# Changing a minibinder against a Chloroflexota acyltransferase

The target was a phospholipid/glycerol acyltransferase domain-containing protein from unclassified Chloroflexota. The site combined a hydrophobic helical surface with arginine-bearing loops.

Target sequence: MGQAYGVRSRIARLIVRVLFAAVFHIRHCGTLPARGPLLVVANHQGWADGFVLAASFPLSAEVRLLGDREGTGKVWWWRAVLRAVGMVITIERTSTTADRAAIAATLAALERGQIVVVFAEGRVSRAESALGPFERGVGYLALRSGAPVLPVWLSGTAELYLRKELATIAGTPRVVPRGVPTKDATLVLARALHDDLARLEPSERAPEPARKRMRWLTNLF

Starting binder, 67 residues: GDDEEEDRQDIKRVVRRFIRLLRREGAADLFFELLGMTEDEFLDHFGFTEEDKAALAAMLAEDDAAQ

Computed backbone of the complex, before any changes:
């Protein structure tokens, strides 16, 4: 796990930031804090979501992602770069038995004052669609850690093409006092966190260009 | 086809922009060290000709001078 967030992790985030700036246009609404502990909950529409968040927080921030690397893609060169970065910043979640290790690593990262991103829907929507229900586990992490929970809505990441406008829309952190993570408490909190995030969904979509260049980026992973 | 050629040119534009931005952030040397290849080898993977490399080198030199 590495006890420090190290220079390698910050450089990995800088590389992603530069790569995404070369390909897309990312707008940032609301505040992405530089300091943890912070649990970030976001919707999940495609492979780029974690990288967009990793690129968007201040470079002084110690950002980690909870999840798996996803997908296969057609352009392996970009995949190699993004895979290397993902290995540095991701807390990998694999099987049900391995989930305990991922949970423990996440709680340890939060204890160290790091920022951990969770995609609480448990799946990738692959569409600009209404937010699905949250897995109960996000409520568990919040209650066990006592970390504030920041909802961040990701816009535009379901379909990717050159110079597409992507957005992060950060809400207000929810204060969650540390508590016993009973089934009922975790479920109630997961529902509240879902609603916090759902309120951030934009009412209007950005106009689409007449021609979409490099649309194969959508299936990179 | 013409679409495939456009994609190759778009990729080259993205790669050039990526390298220029990396240089501006002072991260280019470390990036290539971490990747385990030279800038030249990296550009070869994206089909840069010697003419393409020379043009990029000129752009980077202008960026350094303008600072």
């Amino acid at each position: 796990m590495g006890q420090a967030y190290g220079v390698r992790s910050r450089i990995a985030r800088l590389i992603v930031r530069v790569l995404f700036a070369a390909v897309f246009h990312i707008r940032h609404c609301g505040t992405l804090p530089a300091r943890g502990p912070l649990l970030v909950v976001a919707n999940h529409q495609g492979w780029a979501d974690g990288f967009v968040l990793a690129a968007s927080f201040p470079l002084s921030a110690e950002v980690r992602l909870l999840g798996d690397r996803e997908g296969t893609g057609k352009v392996w060169w970009w995949r190699a770069v993004l895979r290397a970065v993902g290995m540095v910043i991701t807390i990998e979640r694999t099987s049900t038995t391995a989930d305990r290790a991922a949970i423990a690593a996440t709680l340890a990262a939060l204890e160290r004052g790091q920022i951990v991103v969770v995609f609480a829907e448990g799946r990738v929507s692959r569409a600009e669609s209404a937010l699905g229900p949250f897995e109960r586990g996000v409520g568990y992490l919040a209650l066990r850690s006592g970390a504030p929970v920041l909802p961040v809505w990701l816009s535009g990441t379901a379909e990717l093409y050159l110079r597409k406008e992507l957005a992060t829309i950060a809400g207000t952190p929810r204060v969650v006092p540390r508590g016993v993570p009973t089934k009922d408490a975790t479920l109630v909190l997961a529902r509240a966190l879902h609603d916090d995030l759902a309120r951030l969904e934009p009412s209007e979509r950005a106009p689409e260009p007449a021609r979409k260049r490099m649309r194969w980026l959508t299936n990179l992973f | 086809g013409d679409d495939e050629e456009e994609d190759r040119q778009d990729i080259k534009r993205v790669v050039r922009r990526f390298i220029r931005l990396l240089r501006r952030e002072g991260a280019a040397d470390l990036f290539f060290e971490l990747l385990g290849m030279t800038e030249d080898e990296f550009l070869d993977h994206f089909g840069f000709t010697e003419e393409d490399k020379a043009a990029l080198a000129a752009m980077l030199a202008e960026d350094d001078a303008a600072q």

All structures and binding outcomes here were computed, not measured.

The binder's first helix initially ran from target Arg211 and Arg213 to the patch around target Val18 and Ala22. Its second helix reached target Ile11 and Ile15, and its third met target Trp77 and Trp78.

## Asp10Tyr and Val15Ala

Following Asp10Tyr and Val15Ala in the first helix, the predicted complex was far less stable, with no reliable placement of the binder. Asp10 had formed a salt bridge with target Arg213 and touched target Leu162 and Met214, while Val15 had met target Trp78. Losing either the charge or the hydrophobic contact could have been responsible.

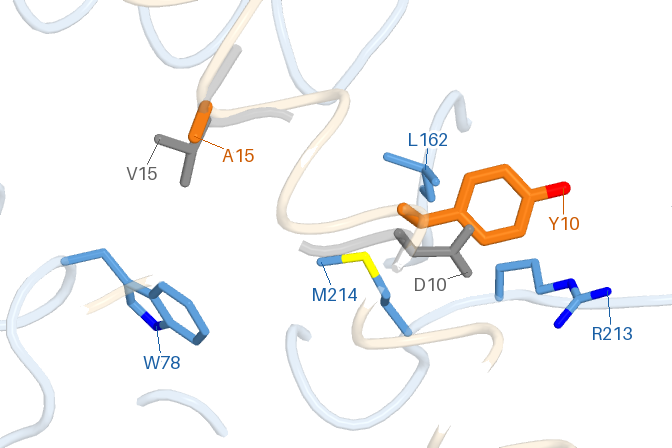
Asp10Tyr and Val15Ala near target Trp78, Leu162, Arg213 and Met214, with old side chains gray, new ones orange and target residues blue. These views use one predicted model apiece and draw its polar contacts as dashes; only those that persist from model to model count as bonds in the text.

## Ile11Phe and Glu25His

Introduced into the starting binder, Ile11Phe and Glu25His severely compromised predicted affinity. In the first helix, binder Ile11 had rested against target Trp216, and Glu25 against target Leu14. The rings may have fitted poorly, but the mutant's position was too uncertain to tell.

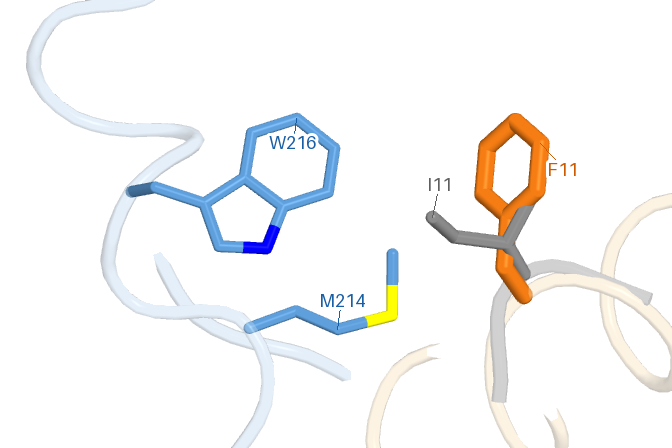
Ile11Phe beside target Met214 and Trp216.

## Asp10Glu and Ile11Val

According to the prediction, the Asp10Glu and Ile11Val mutant bound far worse than the start and could not be placed confidently. Charge and hydrophobic character were both preserved, so side-chain length may have mattered near target Arg213, Trp216 or both.

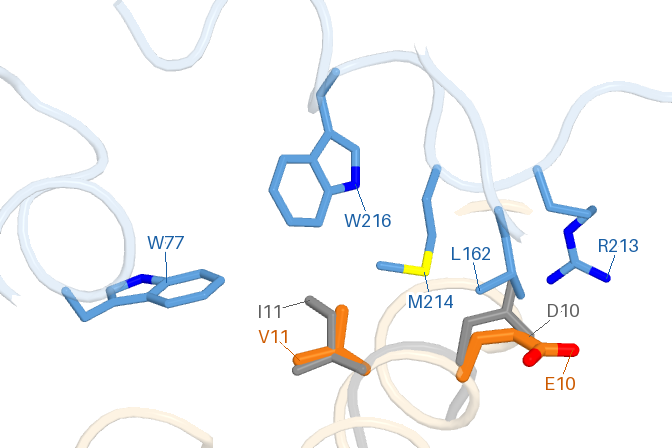
Asp10Glu and Ile11Val with target Trp77, Leu162, Arg213, Met214 and Trp216.

## Asp3Phe and Arg17Trp

With Asp3Phe and Arg17Trp in the first helix, the modelled complex was much less stable and its geometry uncertain. Asp3 had paired with target Arg211, while Arg17 had lain against target Ala22 and hydrogen-bonded to the backbone of target Ala21. Aromatic rings probably substituted poorly for one or both polar groups.

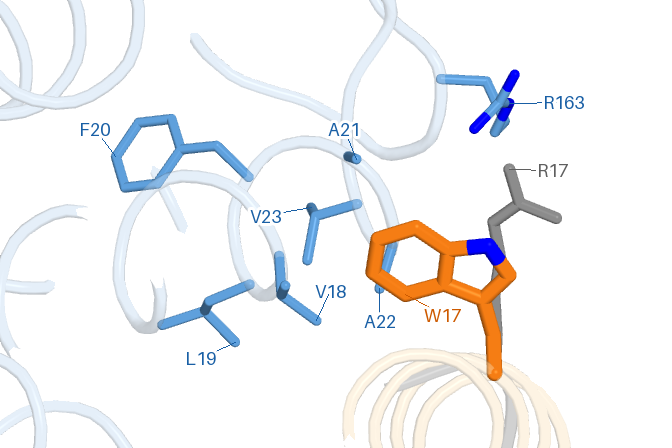
Arg17Trp, overlaid on the earlier design's pose, near target Ala21, Ala22 and Arg163.

## Glu33Ser and Leu35Ile

In the second helix, Glu33Ser and Leu35Ile improved predicted affinity, giving a new best design so far. Leu35 had only grazed target Val81, and neither Glu33 nor the new residues held a steady target contact. Elsewhere, binder Asp10 settled against target Arg213, while binder Asp3 lost its salt bridge to target Arg211. These shifts did not clearly explain the gain.

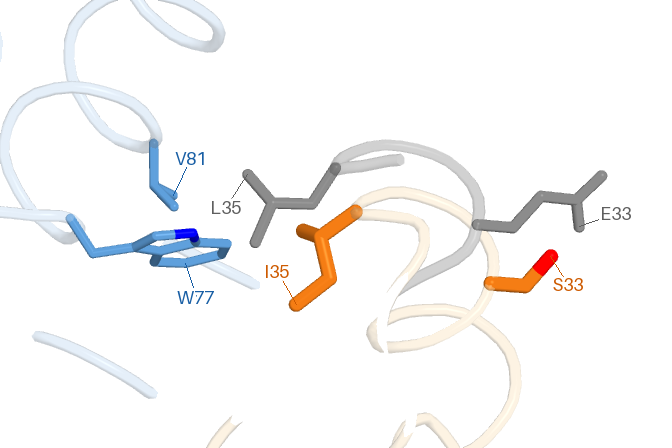
Leu35Ile and Glu33Ser with target Trp77 and Val81.

## Asp7Glu and Glu41Gln

The Asp7Glu and Glu41Gln mutant was predicted to bind better than the best design so far, and both changes were kept. In the first helix, Glu7 preserved the hydrogen bond to target Trp216 and now also lay against it, while binder Ile11 shifted from that tryptophan to target Met214. Position 41, in the third helix, made no lasting target contact. Glutamate's extra methylene plausibly helped, though it was not tested alone.

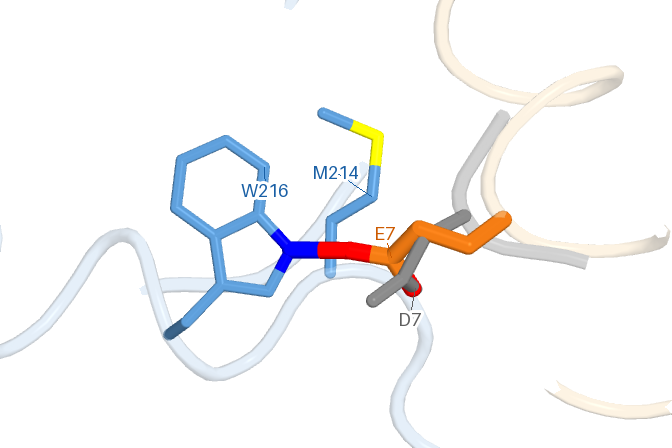
Asp7Glu beside target Met214 and Trp216.

## Leu21Val and Leu30Met

Following Leu21Val and Leu30Met, the computed complex was less stable. In the first helix, Val21 kept target Ala21 but exchanged target Ala22 for Val18. In the second, Met30 touched target Ile11 as leucine had. Hydrogen bonds from binder Glu7 to target Trp216 and from binder Arg17 to target Ala21 disappeared, which may explain the decline.

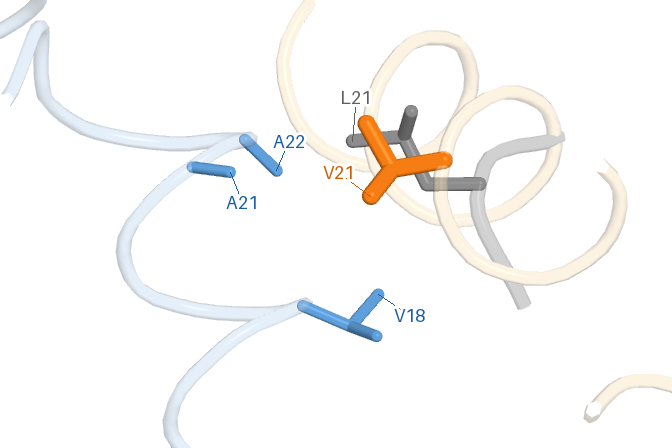
Leu21Val with target Val18, Ala21 and Ala22.

## Glu6Gln and Glu25Ile

Placed in the first helix, Glu6Gln and Glu25Ile sharply reduced expected affinity, leaving no trustworthy bound arrangement. Glu6 had formed a salt bridge with target Arg211, which neutral glutamine cannot do. Disturbing the contact between binder Glu25 and target Leu14 may also have hurt.

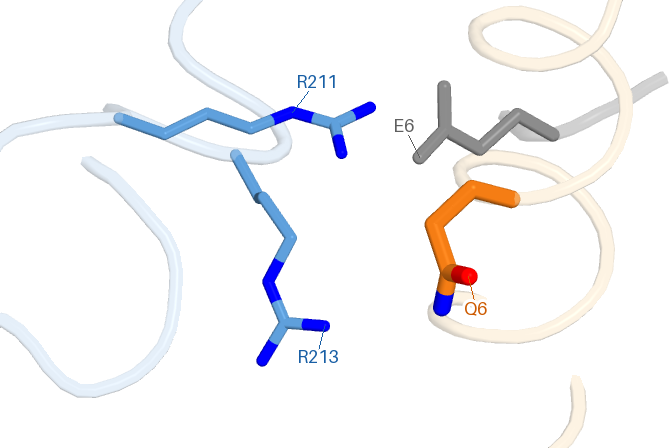
Glu6Gln near target Arg211 and Arg213.

## Glu7Phe and His45Tyr

In the prediction, the Glu7Phe and His45Tyr mutant bound about as well as the best design so far, and it was not kept. Phe7 still leaned on target Trp216, without the hydrogen bond. In the third helix, Tyr45 gave up histidine's hydrogen bond and packing with target Trp77. Aromatic contact at position 7 may have compensated, or those interactions contributed little.

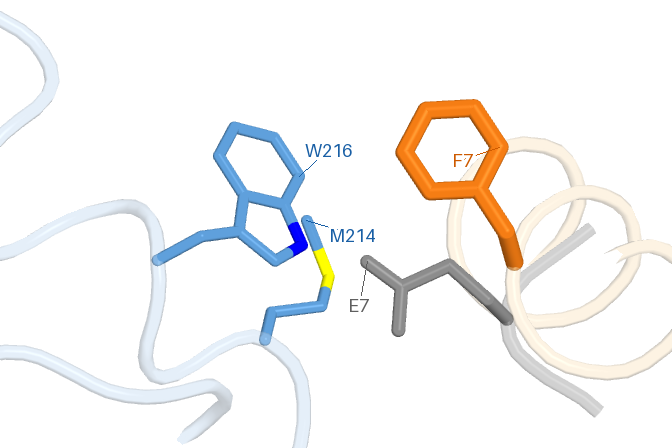
Glu7Phe beside target Met214 and Trp216.

## Glu6Gln and Ala27Trp

After Glu6Gln and Ala27Trp, the predicted complex was far less stable, with the binder's position unresolved. Ala27, in the second helix, had just brushed target Leu14, so tryptophan might have crowded it. Still, both Glu6Gln mutants had fared badly, suggesting that the charge facing target Arg211 mattered.

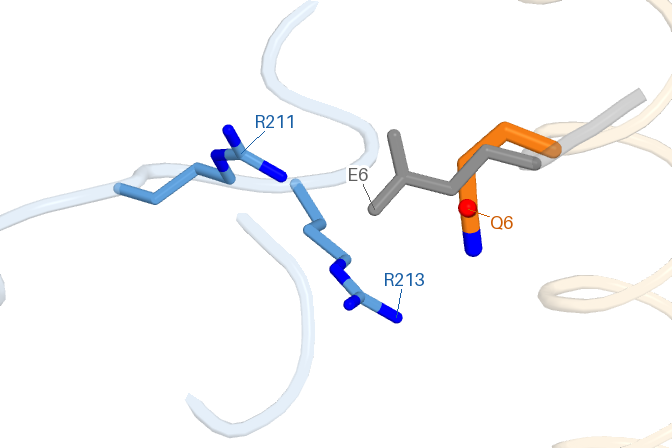
Glu6Gln with target Arg211 and Arg213.

## Met37Ala and Phe46Asn

Together, Met37Ala and Phe46Asn lowered computed affinity. Shortening binder loop residue 37 removed its contact with target Trp77. In the third helix, Asn46 stayed against that tryptophan and added a hydrogen bond, but lost target Trp78. The first helix also lost packing against target Ala22, Arg213 and Met214, so the damage may have been indirect.

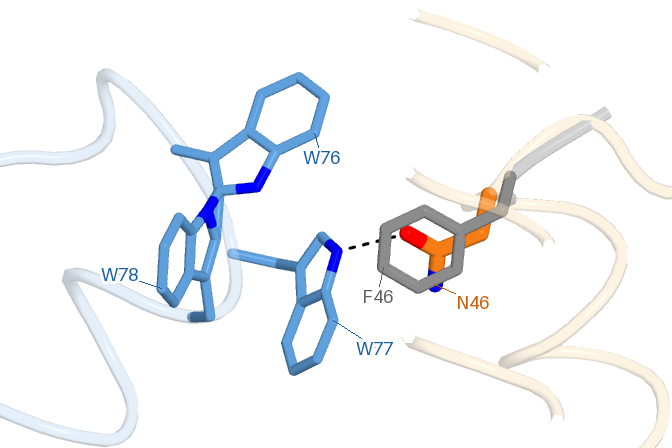
Phe46Asn near target Trp76, Trp77 and Trp78.

## Leu21Gly

The Leu21Gly mutant was predicted to bind better than the best design so far and replaced it. Leucine had covered target Ala21 and Ala22, whereas glycine scarcely reached target Val18. Binder Arg17, a turn away, gained a hydrogen bond to the backbone of target Ala22. Glycine usually destabilizes helices, but removing bulk here perhaps let the arginine sit better.

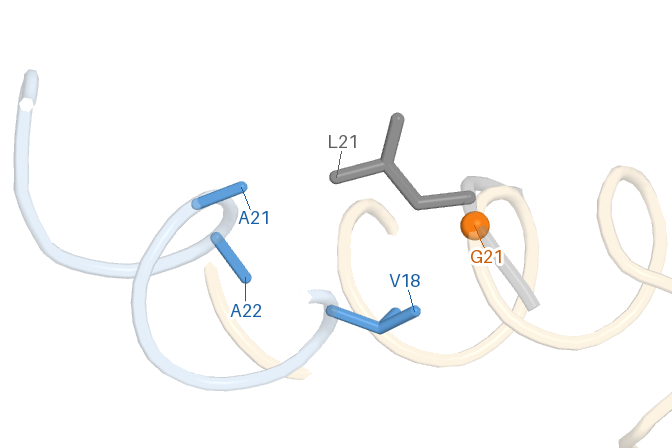
Leu21Gly with target Val18, Ala21 and Ala22.

## Arg8Lys and Asp44Thr

Following Arg8Lys and Asp44Thr, the modelled complex was about equally stable, and neither change was kept. These positions, in the first and third helices, had no persistent target contact before or after.

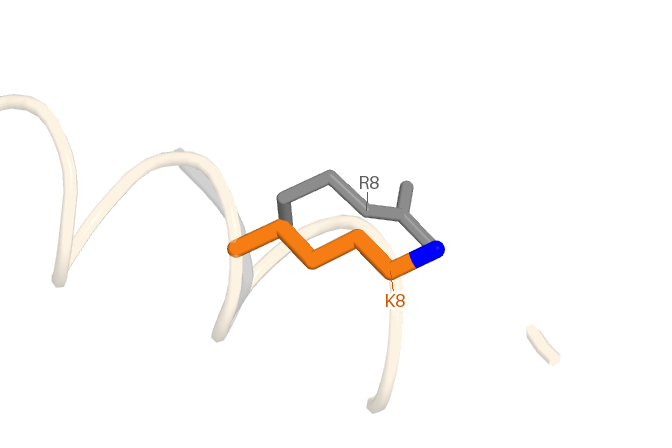
Arg8Lys, with no target residue close enough to draw.

## Arg8Lys and Gln9Glu

Introduced into the first helix, Arg8Lys and Gln9Glu roughly conserved predicted affinity and were set aside. Neither position engaged the target in either form, and a new contact between binder Phe18 and target Ile15 brought no evident benefit.

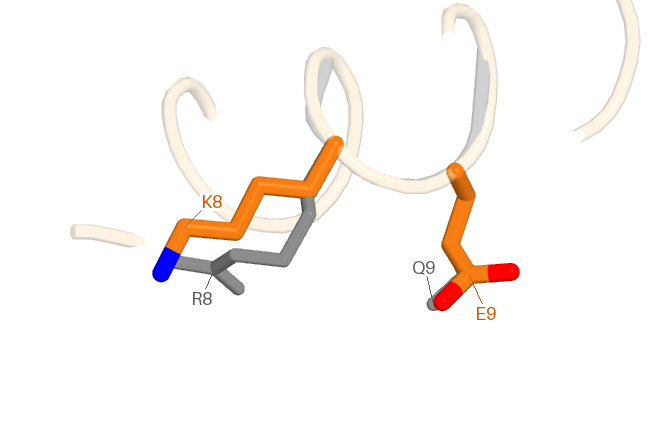
Arg8Lys and Gln9Glu, with no target residue in drawing range.

## Val14Tyr and Leu30Met

According to the prediction, the Val14Tyr and Leu30Met mutant bound far worse than the best design so far, with no convincing bound position. Val14, in the first helix, had sat against target Ala22, where tyrosine was probably too large. However, Leu30Met, facing target Ile11, had now appeared in both of two weaker mutants and could have contributed.

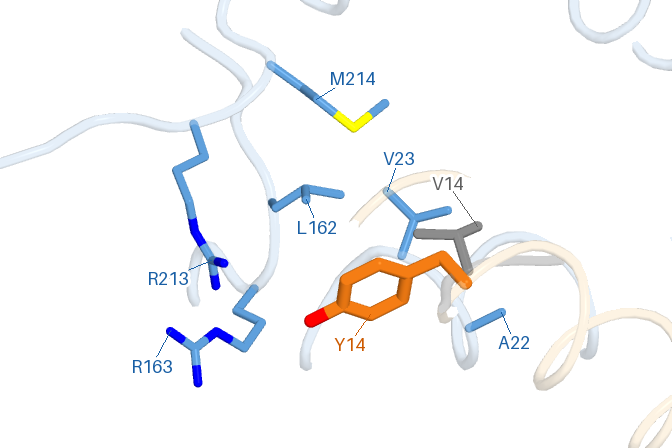
Val14Tyr among target Ala22, Val23, Leu162, Arg163, Arg213 and Met214.

## Glu51Ala

With Glu51Ala, the computed complex was about as stable as before, and the change was dropped. Neither side chain at this fourth-helix position steadily touched the target.

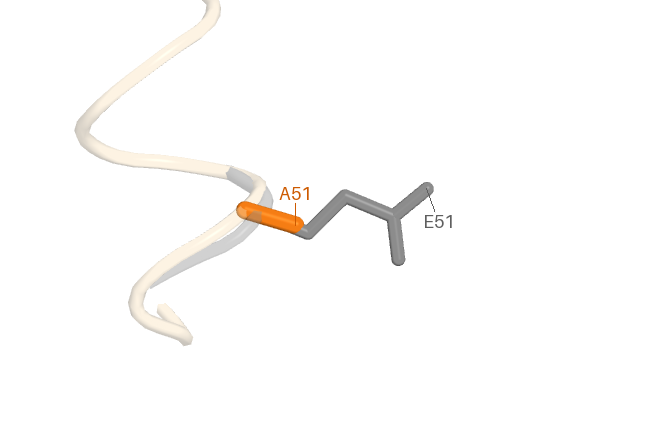
Glu51Ala, with no target residue near enough to show.

## Arg13Met

In the first helix, Arg13Met left expected affinity essentially unchanged and was not adopted. It removed a positive charge near target Arg213 and added contact with target Leu162, while binder Asp10 gained contact with target Met214. The apparent repulsion had perhaps cost little.

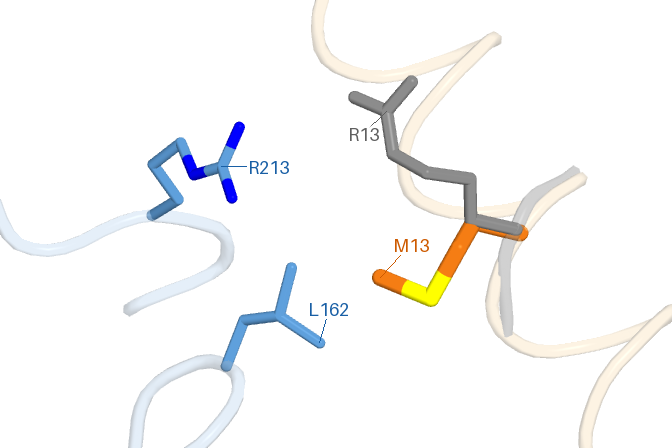
Arg13Met beside target Leu162 and Arg213.

## His45Phe and Leu56Phe

The His45Phe and Leu56Phe mutant was predicted to bind better than the best design so far and was kept. Phe45 lost histidine's hydrogen bond and packing with target Trp77, which binder Phe42 and Phe46 also left. Position 56, in the fourth helix, remained without steady target contact, while binder Phe18 gained target Ile15. Better packing within the binder was possible, but the contacts did not settle the cause.

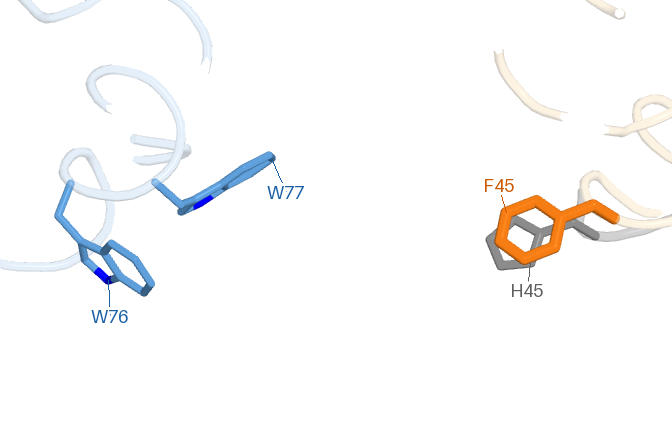
His45Phe with target Trp76 and Trp77.

## The resulting design and what this target wants

The best design overall: GDDEEEERQDIKRVVRRFIRGLRREGAADLFFSLIGMTEDQFLDFFGFTEEDKAAFAAMLAEDDAAQ

It carried Asp7Glu, Leu21Gly, Glu33Ser, Leu35Ile, Glu41Gln, His45Phe and Leu56Phe. It was predicted to bind far better than the start, with a confidently modelled interface.

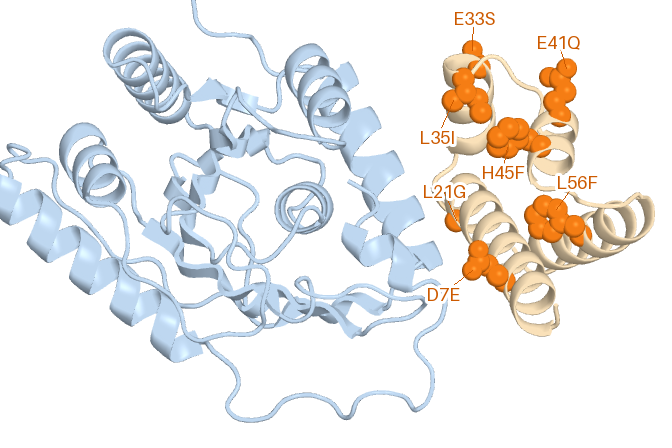
The final complex, with the target pale blue, the binder pale orange and side chains that differ from the start as orange spheres.

The predictions favored an acidic start to the first helix. In the final model, binder Asp3 and Glu6 paired with target Arg211, and binder Glu6 and Asp10 with target Arg213. Asp3 seemed least critical, since one gain came despite losing its bridge. Position 7 suited a side chain able to lie against target Trp216, whether glutamate or phenylalanine.

Farther along, they favored hydrophobic coverage: binder Ile11 on target Met214, a compact Val14 on target Ala22, and binder Phe18, Leu22, Leu30 and Phe31 over target Ile11, Ile15, Val18 and Leu19. Binder Arg17 supplied a hydrogen bond to the target backbone, and nearby Leu21Gly was the only improvement traced to a single change. Steady contact with target Trp77 appeared dispensable.

The predictions argued against neutralizing binder Glu6, resizing Asp10 or Ile11, replacing Glu25, putting large aromatics at positions 14 or 17, and stripping hydrophobic bulk from positions 37 and 46. Each warning came from paired changes, so the blame on any one residue remained an inference.